# Substitutions in a minibinder against a Hymenobacter VbhA domain protein

The starting design is an 85-residue helical minibinder that meets its target mainly through helices 1 and 4. The target is an antitoxin VbhA domain-containing protein from Hymenobacter, possibly just one domain of it. All structures and changes in binding described here are computed, and none has been checked by experiment.

Target sequence: MSYSPQFNEEEQTPEQRWETVRWAICIGASDRAVPSQEMAQLQLRYVAGEIDQVQVHDELMRWYRPDIAPAADVRPLPPEQPGQVYPYAAEMAVLMEDMNNLPPYVPYTVIDETLPLPPL

Starting binder sequence: DKFLVYYYGRLLLAEIKDDEERIEEVKEQIEKYLDKFEKDSPEYKEAMKAVKKGSKIQKEVVKYVKEYNLPPSTAVIFFMKGVNQ

Predicted starting complex, target first:
Amino acid sequence: MSYSPQFNEEEQTPEQRWETVRWAICIGASDRAVPSQEMAQLQLRYVAGEIDQVQVHDELMRWYRPDIAPAADVRPLPPEQPGQVYPYAAEMAVLMEDMNNLPPYVPYTVIDETLPLPPL
Amino acid sequence: DKFLVYYYGRLLLAEIKDDEERIEEVKEQIEKYLDKFEKDSPEYKEAMKAVKKGSKIQKEVVKYVKEYNLPPSTAVIFFMKGVNQ
């Protein structure tokens, strides 16, 4: 009922939130830690401003540690609406496809620090 | 500073896996990156602030992820949230 998502100065816009999520996915993918489709969808709701990262954390605890997770009525996620269009959903889909098709891990000793970080 | 964020994110992943060899490799990369700056420059001072913040957040996230047995991809997302504060 009464919880409103809360955002600090660095996450006030969908663009700022997307940049954070995009970087996190790229860093994780460099070591084969690619998020699930369910995690990606949850992060799109964060990017849209529908939920905050506290709510994302609560939901992850419910997925992975239901024994200690907050009750379902604590900061509940709003229901997803049919046909909801989330900002950056197309960009997320491309990013997830790219990350899942990366070549085998390359050791750090061959990484050229003058090159841009992995494409996003 | 984006390279420092990237390197501390990779250090986080190496620490979660307890991969000592990779931990040392990433620490060397951070040191080589910091060597680009003149020690008395404003750029070096800003980089050292980022190092302290990133190191603190990385340690807190590693402890949290191991305590709750969360996936590594989740850890990187929490790290980025902390760094951006």

Binder helix 1 runs along target W23, I27, S30 and D31, and also reaches L117 in the target's tail. Helix 2 lies against target Y105 and Y108, and binder K17 and R22 form salt bridges with target D31. Helix 4 presents a largely nonpolar face to target A24, M39, H57 and L60. The end of helix 3 and the following loop cover target H57, M61 and Y64.

Each round changes the working design, meaning the best one so far, and is compared with it.

## Round 1: Y6F

Predicted affinity decreases with Y6F. The helix 1 tyrosine rests against target I27, S30 and L117, whereas the phenylalanine variant cannot be placed reliably on the target. Only a hydroxyl is removed, and it has no evident hydrogen bond to the target, so the contacts do not explain the loss. Y6 stays.

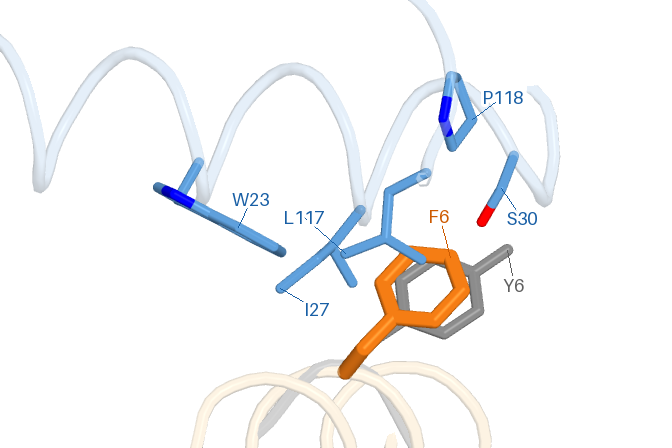
Y6F laid onto the earlier pose near target I27, S30 and L117, with the old side chain gray, the new one orange and target residues blue. Each close-up shows one of several predicted models, with close polar atoms joined by dashes; the text goes by what most predictions agree on, which may be fewer bonds.

## Round 2: E25D

E25D, in helix 2, lowers predicted affinity. The glutamate only grazes target Y108 and T109, yet with aspartate the binding mode becomes uncertain. Aspartate is shorter and less favorable in helices, which may contribute, but such faint contacts offer no firm explanation. The substitution is dropped.

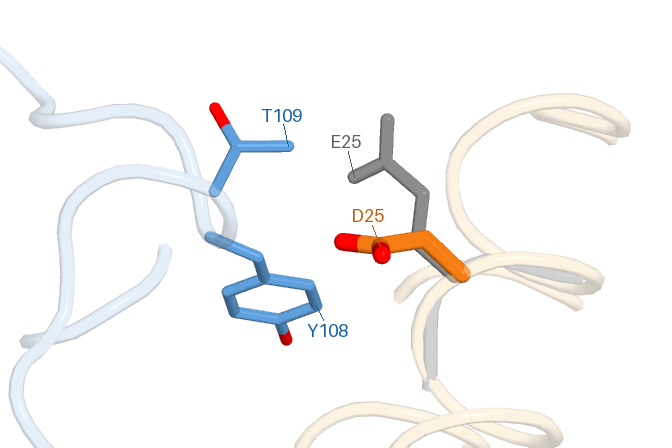
E25D laid onto the earlier pose, beside target Y108 and T109.

## Round 3: L13Y

With L13Y, predicted affinity is essentially unchanged. The helix 1 leucine touches target I27 and D31. Tyrosine keeps D31, exchanges I27 for G28 and hydrogen bonds to the G28 backbone. Meanwhile binder R22 loses its salt bridge to target D31 and binder M80 leaves target W23. Gains and losses plausibly cancel, and leucine remains.

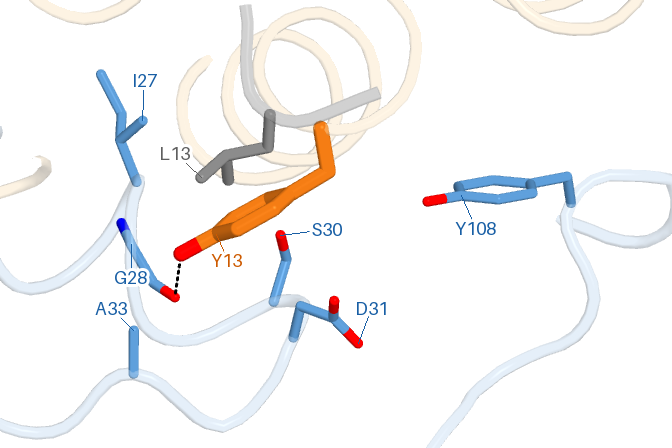
L13Y with target I27, G28 and D31.

## Round 4: L13H

L13H also leaves predicted affinity about where it was. Histidine retains the contact with target D31 but not I27, and the binder shifts. Binder V5 picks up target W23, C26 and L120, while binder K2 leaves W23 and the R22 salt bridge breaks. Position 13 seems able to accommodate a ring, though without benefit, so the working design is unchanged.

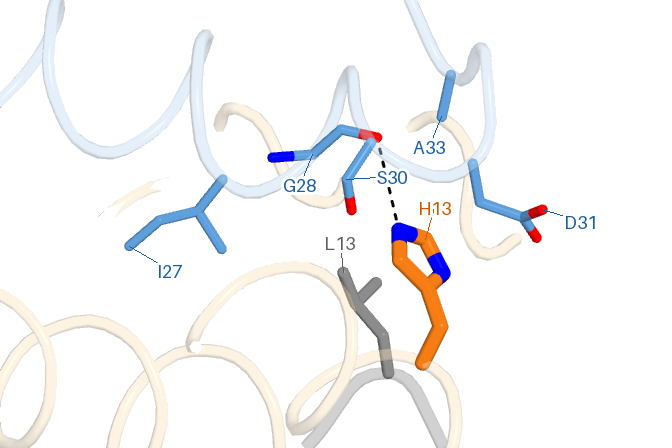
L13H near target I27, S30 and D31.

## Round 5: L13R and I77L

Together, L13R and I77L decrease predicted affinity. Beforehand, binder L13 contacts target I27 and D31, and binder I77 in helix 4 nestles among target A24, M39 and Q43. Afterward, no dependable complex emerges. One substitution adds charge and the other changes the branching of a closely fitted side chain. Either could be responsible, and neither is kept.

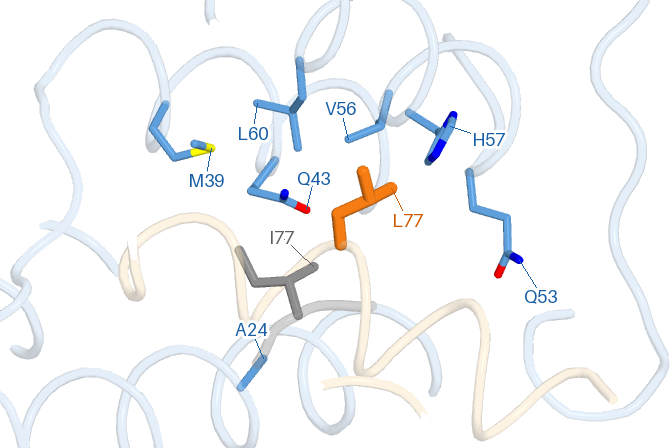
I77L with target A24, M39, Q43 and L60.

## Round 6: F78V and K81N

Predicted affinity falls when F78V is combined with K81N. In helix 4, F78 covers target H57 and L60, and K81 lies against target Q53. The variant has no well-defined position on the target. Shortening both side chains probably leaves this surface poorly covered, although their effects cannot be separated. Both are discarded.

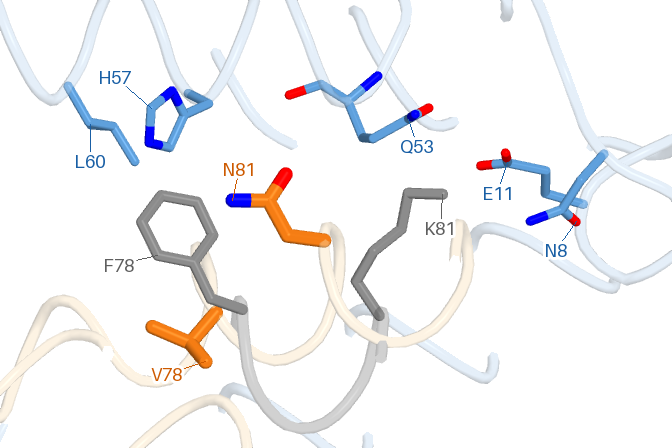
F78V and K81N near target Q53, H57 and L60.

## Round 7: L70S

L70S brings a decrease in predicted affinity. The leucine, in the loop before helix 4, leans on target Y64, and with serine the placement of the binder is unresolved. A small polar group cannot supply the same hydrophobic surface and may also support the loop less well. L70 is retained.

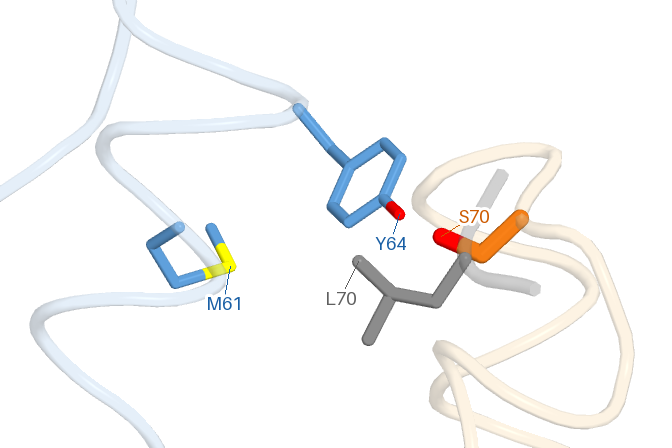
L70S laid onto the earlier pose, next to target M61 and Y64.

## Round 8: F3R and E46K

Predicted affinity increases sharply with F3R and E46K. At the start of helix 1, F3 contacts target L117, while its arginine replacement only brushes target D112. Position 46, in helix 3, has no persistent target contact before or after. Elsewhere, binder K17, Y64 and S73 gain contacts with target D31, M61 and M39 respectively, and some others disappear, including binder M80 with target W23.

These local changes do not readily explain so large a gain. Both substitutions make the binder more positive, which may suit an acidic target, but neither can be credited alone. The pair enters the working design.

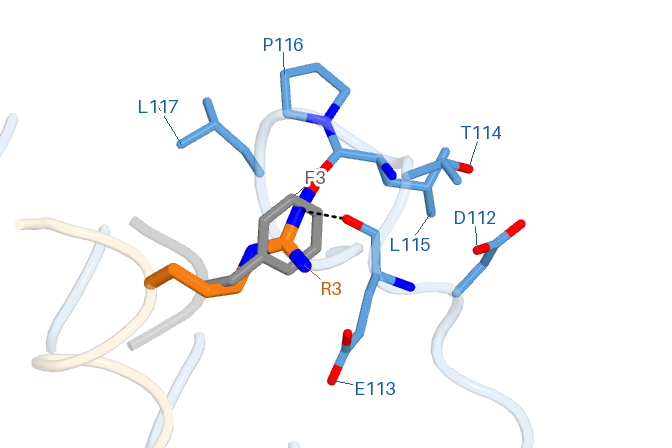
F3R beside the target segment from D112 to L117.

## Round 9: S73T

S73T causes a large decrease in predicted affinity. Serine, at the start of helix 4, sits against target A33 and M39. Threonine instead touches A33, V34 and P35, and the whole binder moves. Binder K2 and Y6 lose target W23, and K2 also loses a salt bridge with target E19. The extra methyl group appears to be too much for this corner, so serine stays.

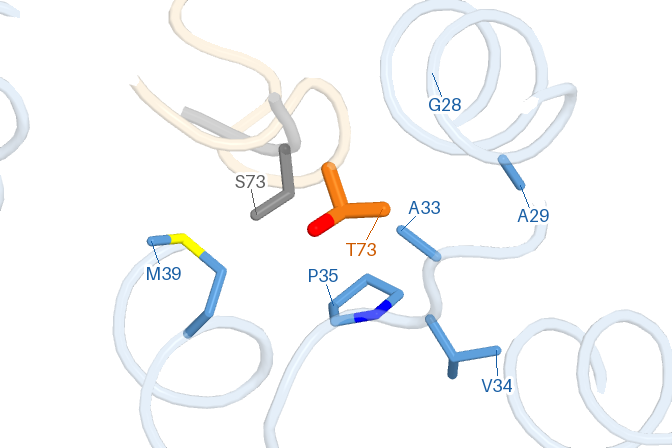
S73T with target A33, V34, P35 and M39.

## Round 10: Y64E

Substituting binder Y64E increases predicted affinity. The helix 3 tyrosine hydrogen bonds to target H57 and touches target M61. Glutamate preserves the hydrogen bond, while binder Y68 takes up contact with M61. Farther away, binder R10 gains hydrogen bonds to target S30 and the V106 backbone, and binder R22 leaves target Y108. A carboxylate is a good partner for histidine, and the ring seems dispensable here. Y64E joins the working design.

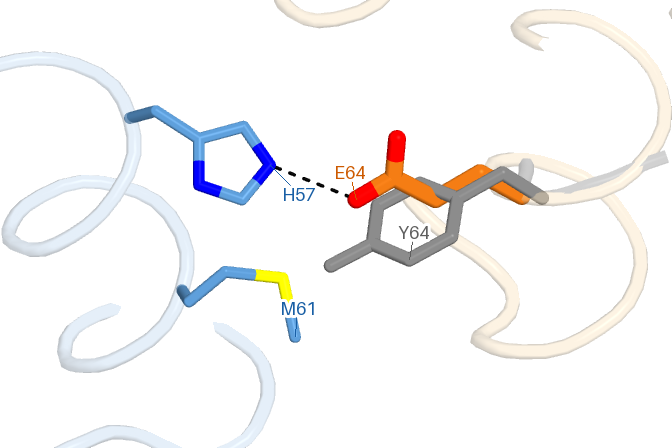
Binder Y64E with target H57 and M61.

## Round 11: R22Q and I77P

The combination of R22Q and I77P decreases predicted affinity substantially. In helix 2, R22 forms a salt bridge with target D31 and contacts target Y105, whereas glutamine merely skims target Y108 and T109. Binder I77 fits against target M39, Q43 and L60. In the shifted complex, proline lies by target T20 and A24, with a backbone hydrogen bond to Q53, and binder Y6 loses target W23 and I27.

Removing the charge and putting proline inside helix 4 are both plausible causes. Neither substitution is adopted.

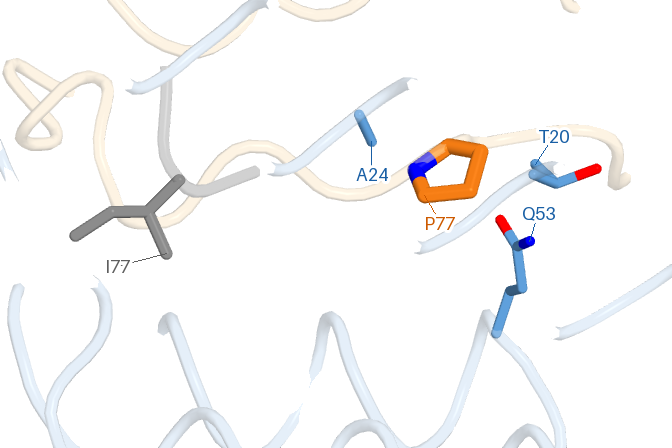
I77P near target T20, A24 and Q53, with the old binder laid onto the new pose.

## Round 12: T74V

Predicted affinity rises with T74V. Both side chains at this helix 4 position contact target M39, L60 and Y64. Valine has nearly the shape of threonine but carries a methyl in place of the hydroxyl, which likely suits these hydrophobic neighbors better. Binder E25 and K81 also gain contacts with target Y108 and H57 respectively, while binder S73 loses target M39. The working design now includes V74.

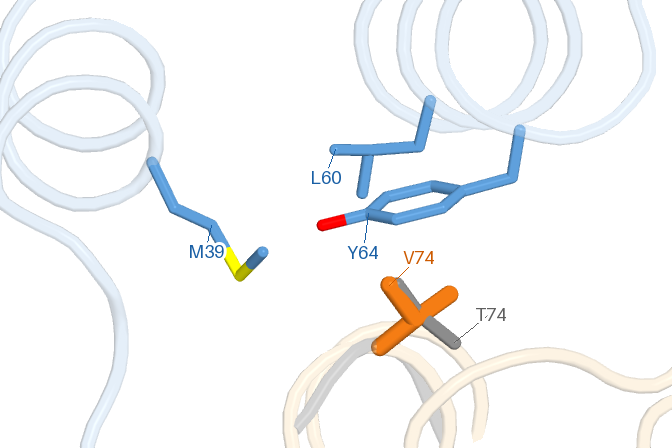
T74V among target M39, L60 and Y64.

## Round 13: R10V

R10V makes little difference to predicted affinity. The helix 1 arginine hydrogen bonds to target S30, Y108 and the V106 backbone, while valine scarcely reaches target I27 and S30. New contacts appear between binder P72, S73 and F79 and target A33, M39 and I27 respectively. These may compensate, or the hydrogen bonds may offer little advantage over bonds to water. R10 remains.

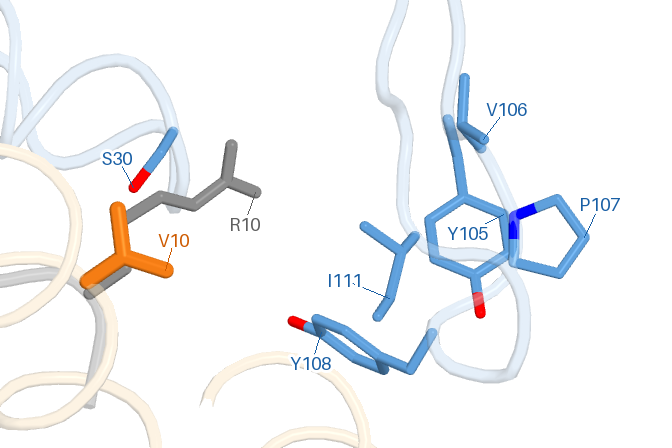
R10V with target S30, V106 and Y108.

## Round 14: K81I

Predicted affinity holds steady with K81I. Lysine extends from helix 4 along target Q53, V54 and H57, and isoleucine keeps only Q53. Binder F78 gains target M61, while binder I77 loses target M39. The positive charge therefore looks nonessential, but with no improvement the working design keeps lysine.

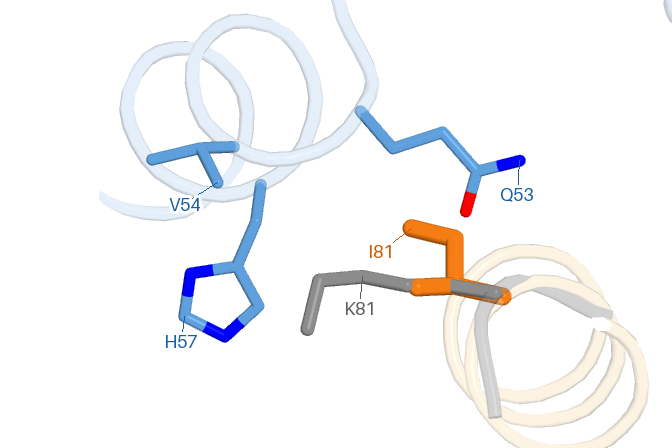
K81I beside target Q53, V54 and H57.

## Round 15: E25D

On the current working design, E25D has no appreciable effect on predicted affinity. Glutamate now hydrogen bonds to target Y105 and contacts Y108, and the shorter aspartate only just reaches them. Binder R3 and Y6 gain contacts in the target's tail, perhaps offsetting this. The contrast with round 2 suggests that the cost of this substitution depends on the rest of the design. E25 stays.

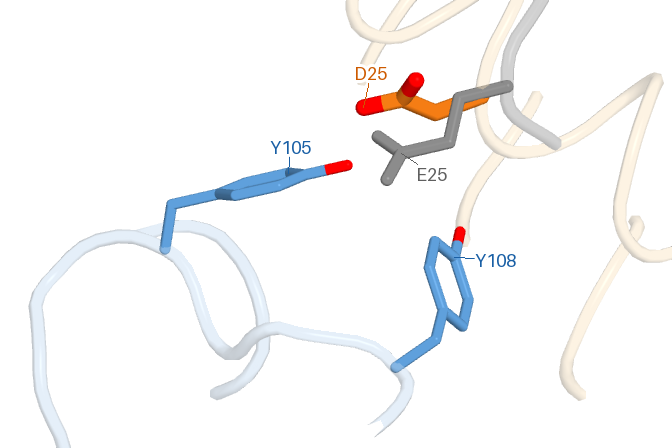
E25D with target Y105 and Y108.

## Round 16: L13K

L13K decreases predicted affinity steeply. Leucine contacts target I27 and D31, but the lysine variant yields no trustworthy arrangement. Although D31 might seem to invite a positive partner, binder K17 and R22 already engage it, close to target R32. Another positive charge may crowd the site. That would fit the tolerance of tyrosine and histidine and the loss in the variant containing arginine. Leucine is kept.

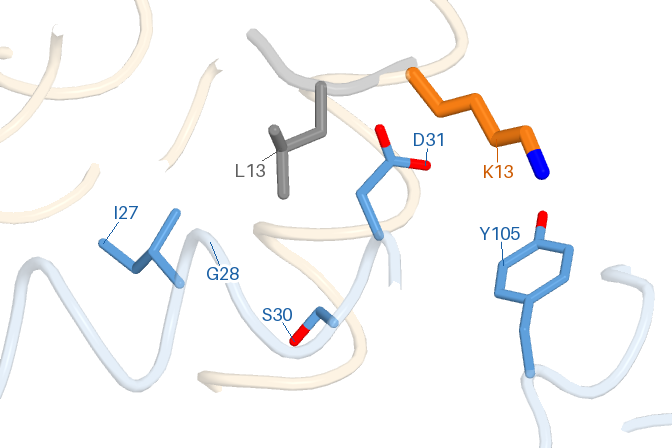
L13K near target I27, S30 and D31.

## Round 17: Y6E

With Y6E, predicted affinity decreases. Binder Y6 by now contacts target W23, I27, I111 and P118, while glutamate touches only L117. Binder R10 also loses its contact with target S30 and its hydrogen bond to the V106 backbone. A carboxylate is probably a poor fit for this nonpolar patch. Since phenylalanine also fares worse, the site may favor both the ring and the hydroxyl, and Y6 is retained.

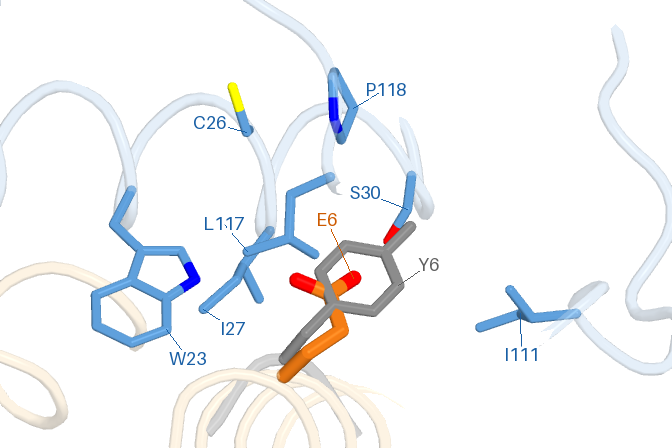
Y6E with target W23, I27, I111, L117 and P118.

## The resulting design

The best design is the one from round 12, carrying F3R, E46K, Y64E and T74V. Its predicted affinity is far higher than that of the starting design, and its interface is modelled with confidence.

Final binder sequence: DKRLVYYYGRLLLAEIKDDEERIEEVKEQIEKYLDKFEKDSPEYKKAMKAVKKGSKIQKEVVKEVKEYNLPPSVAVIFFMKGVNQ

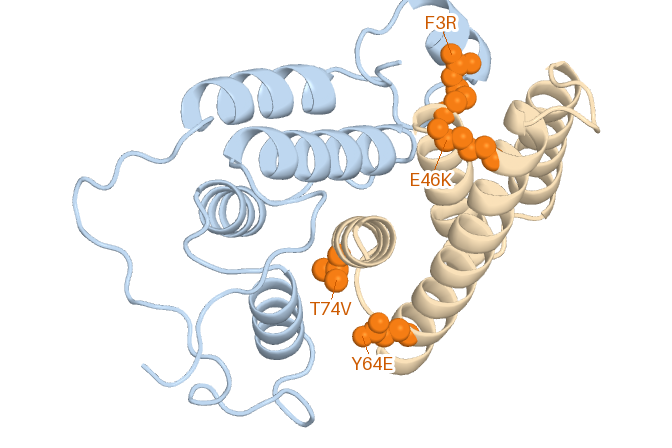
The whole final complex, with the target pale blue, the binder pale orange and side chains that differ from the start as orange spheres.

## What this target wants from a binder

The predictions favor a hydrophobic face on binder helix 4, with V74, I77 and F78 covering the surface around target M39 and L60, and leucine at 70 in the preceding loop. The evidence is direct for positions 70 and 74, but comes only from paired substitutions for 77 and 78. Serine is preferred to the bulkier threonine at binder position 73, and proline at 77 is a risk.

On helix 1, they favor tyrosine at 6, against target W23 and I27, and a side chain without a full positive charge at 13. Lysine there is best avoided despite the nearby target D31, which binder K17 and R22 already serve.

At binder position 64, glutamate is favored over tyrosine as the partner for target H57. R3 and K46 are favored as a pair, possibly for their charge. Binder positions 10 and 81 each accept a nonpolar replacement, and 25 accepts aspartate in the improved design, so their polar side chains appear to matter less to predicted affinity than the fit of the hydrophobic surfaces.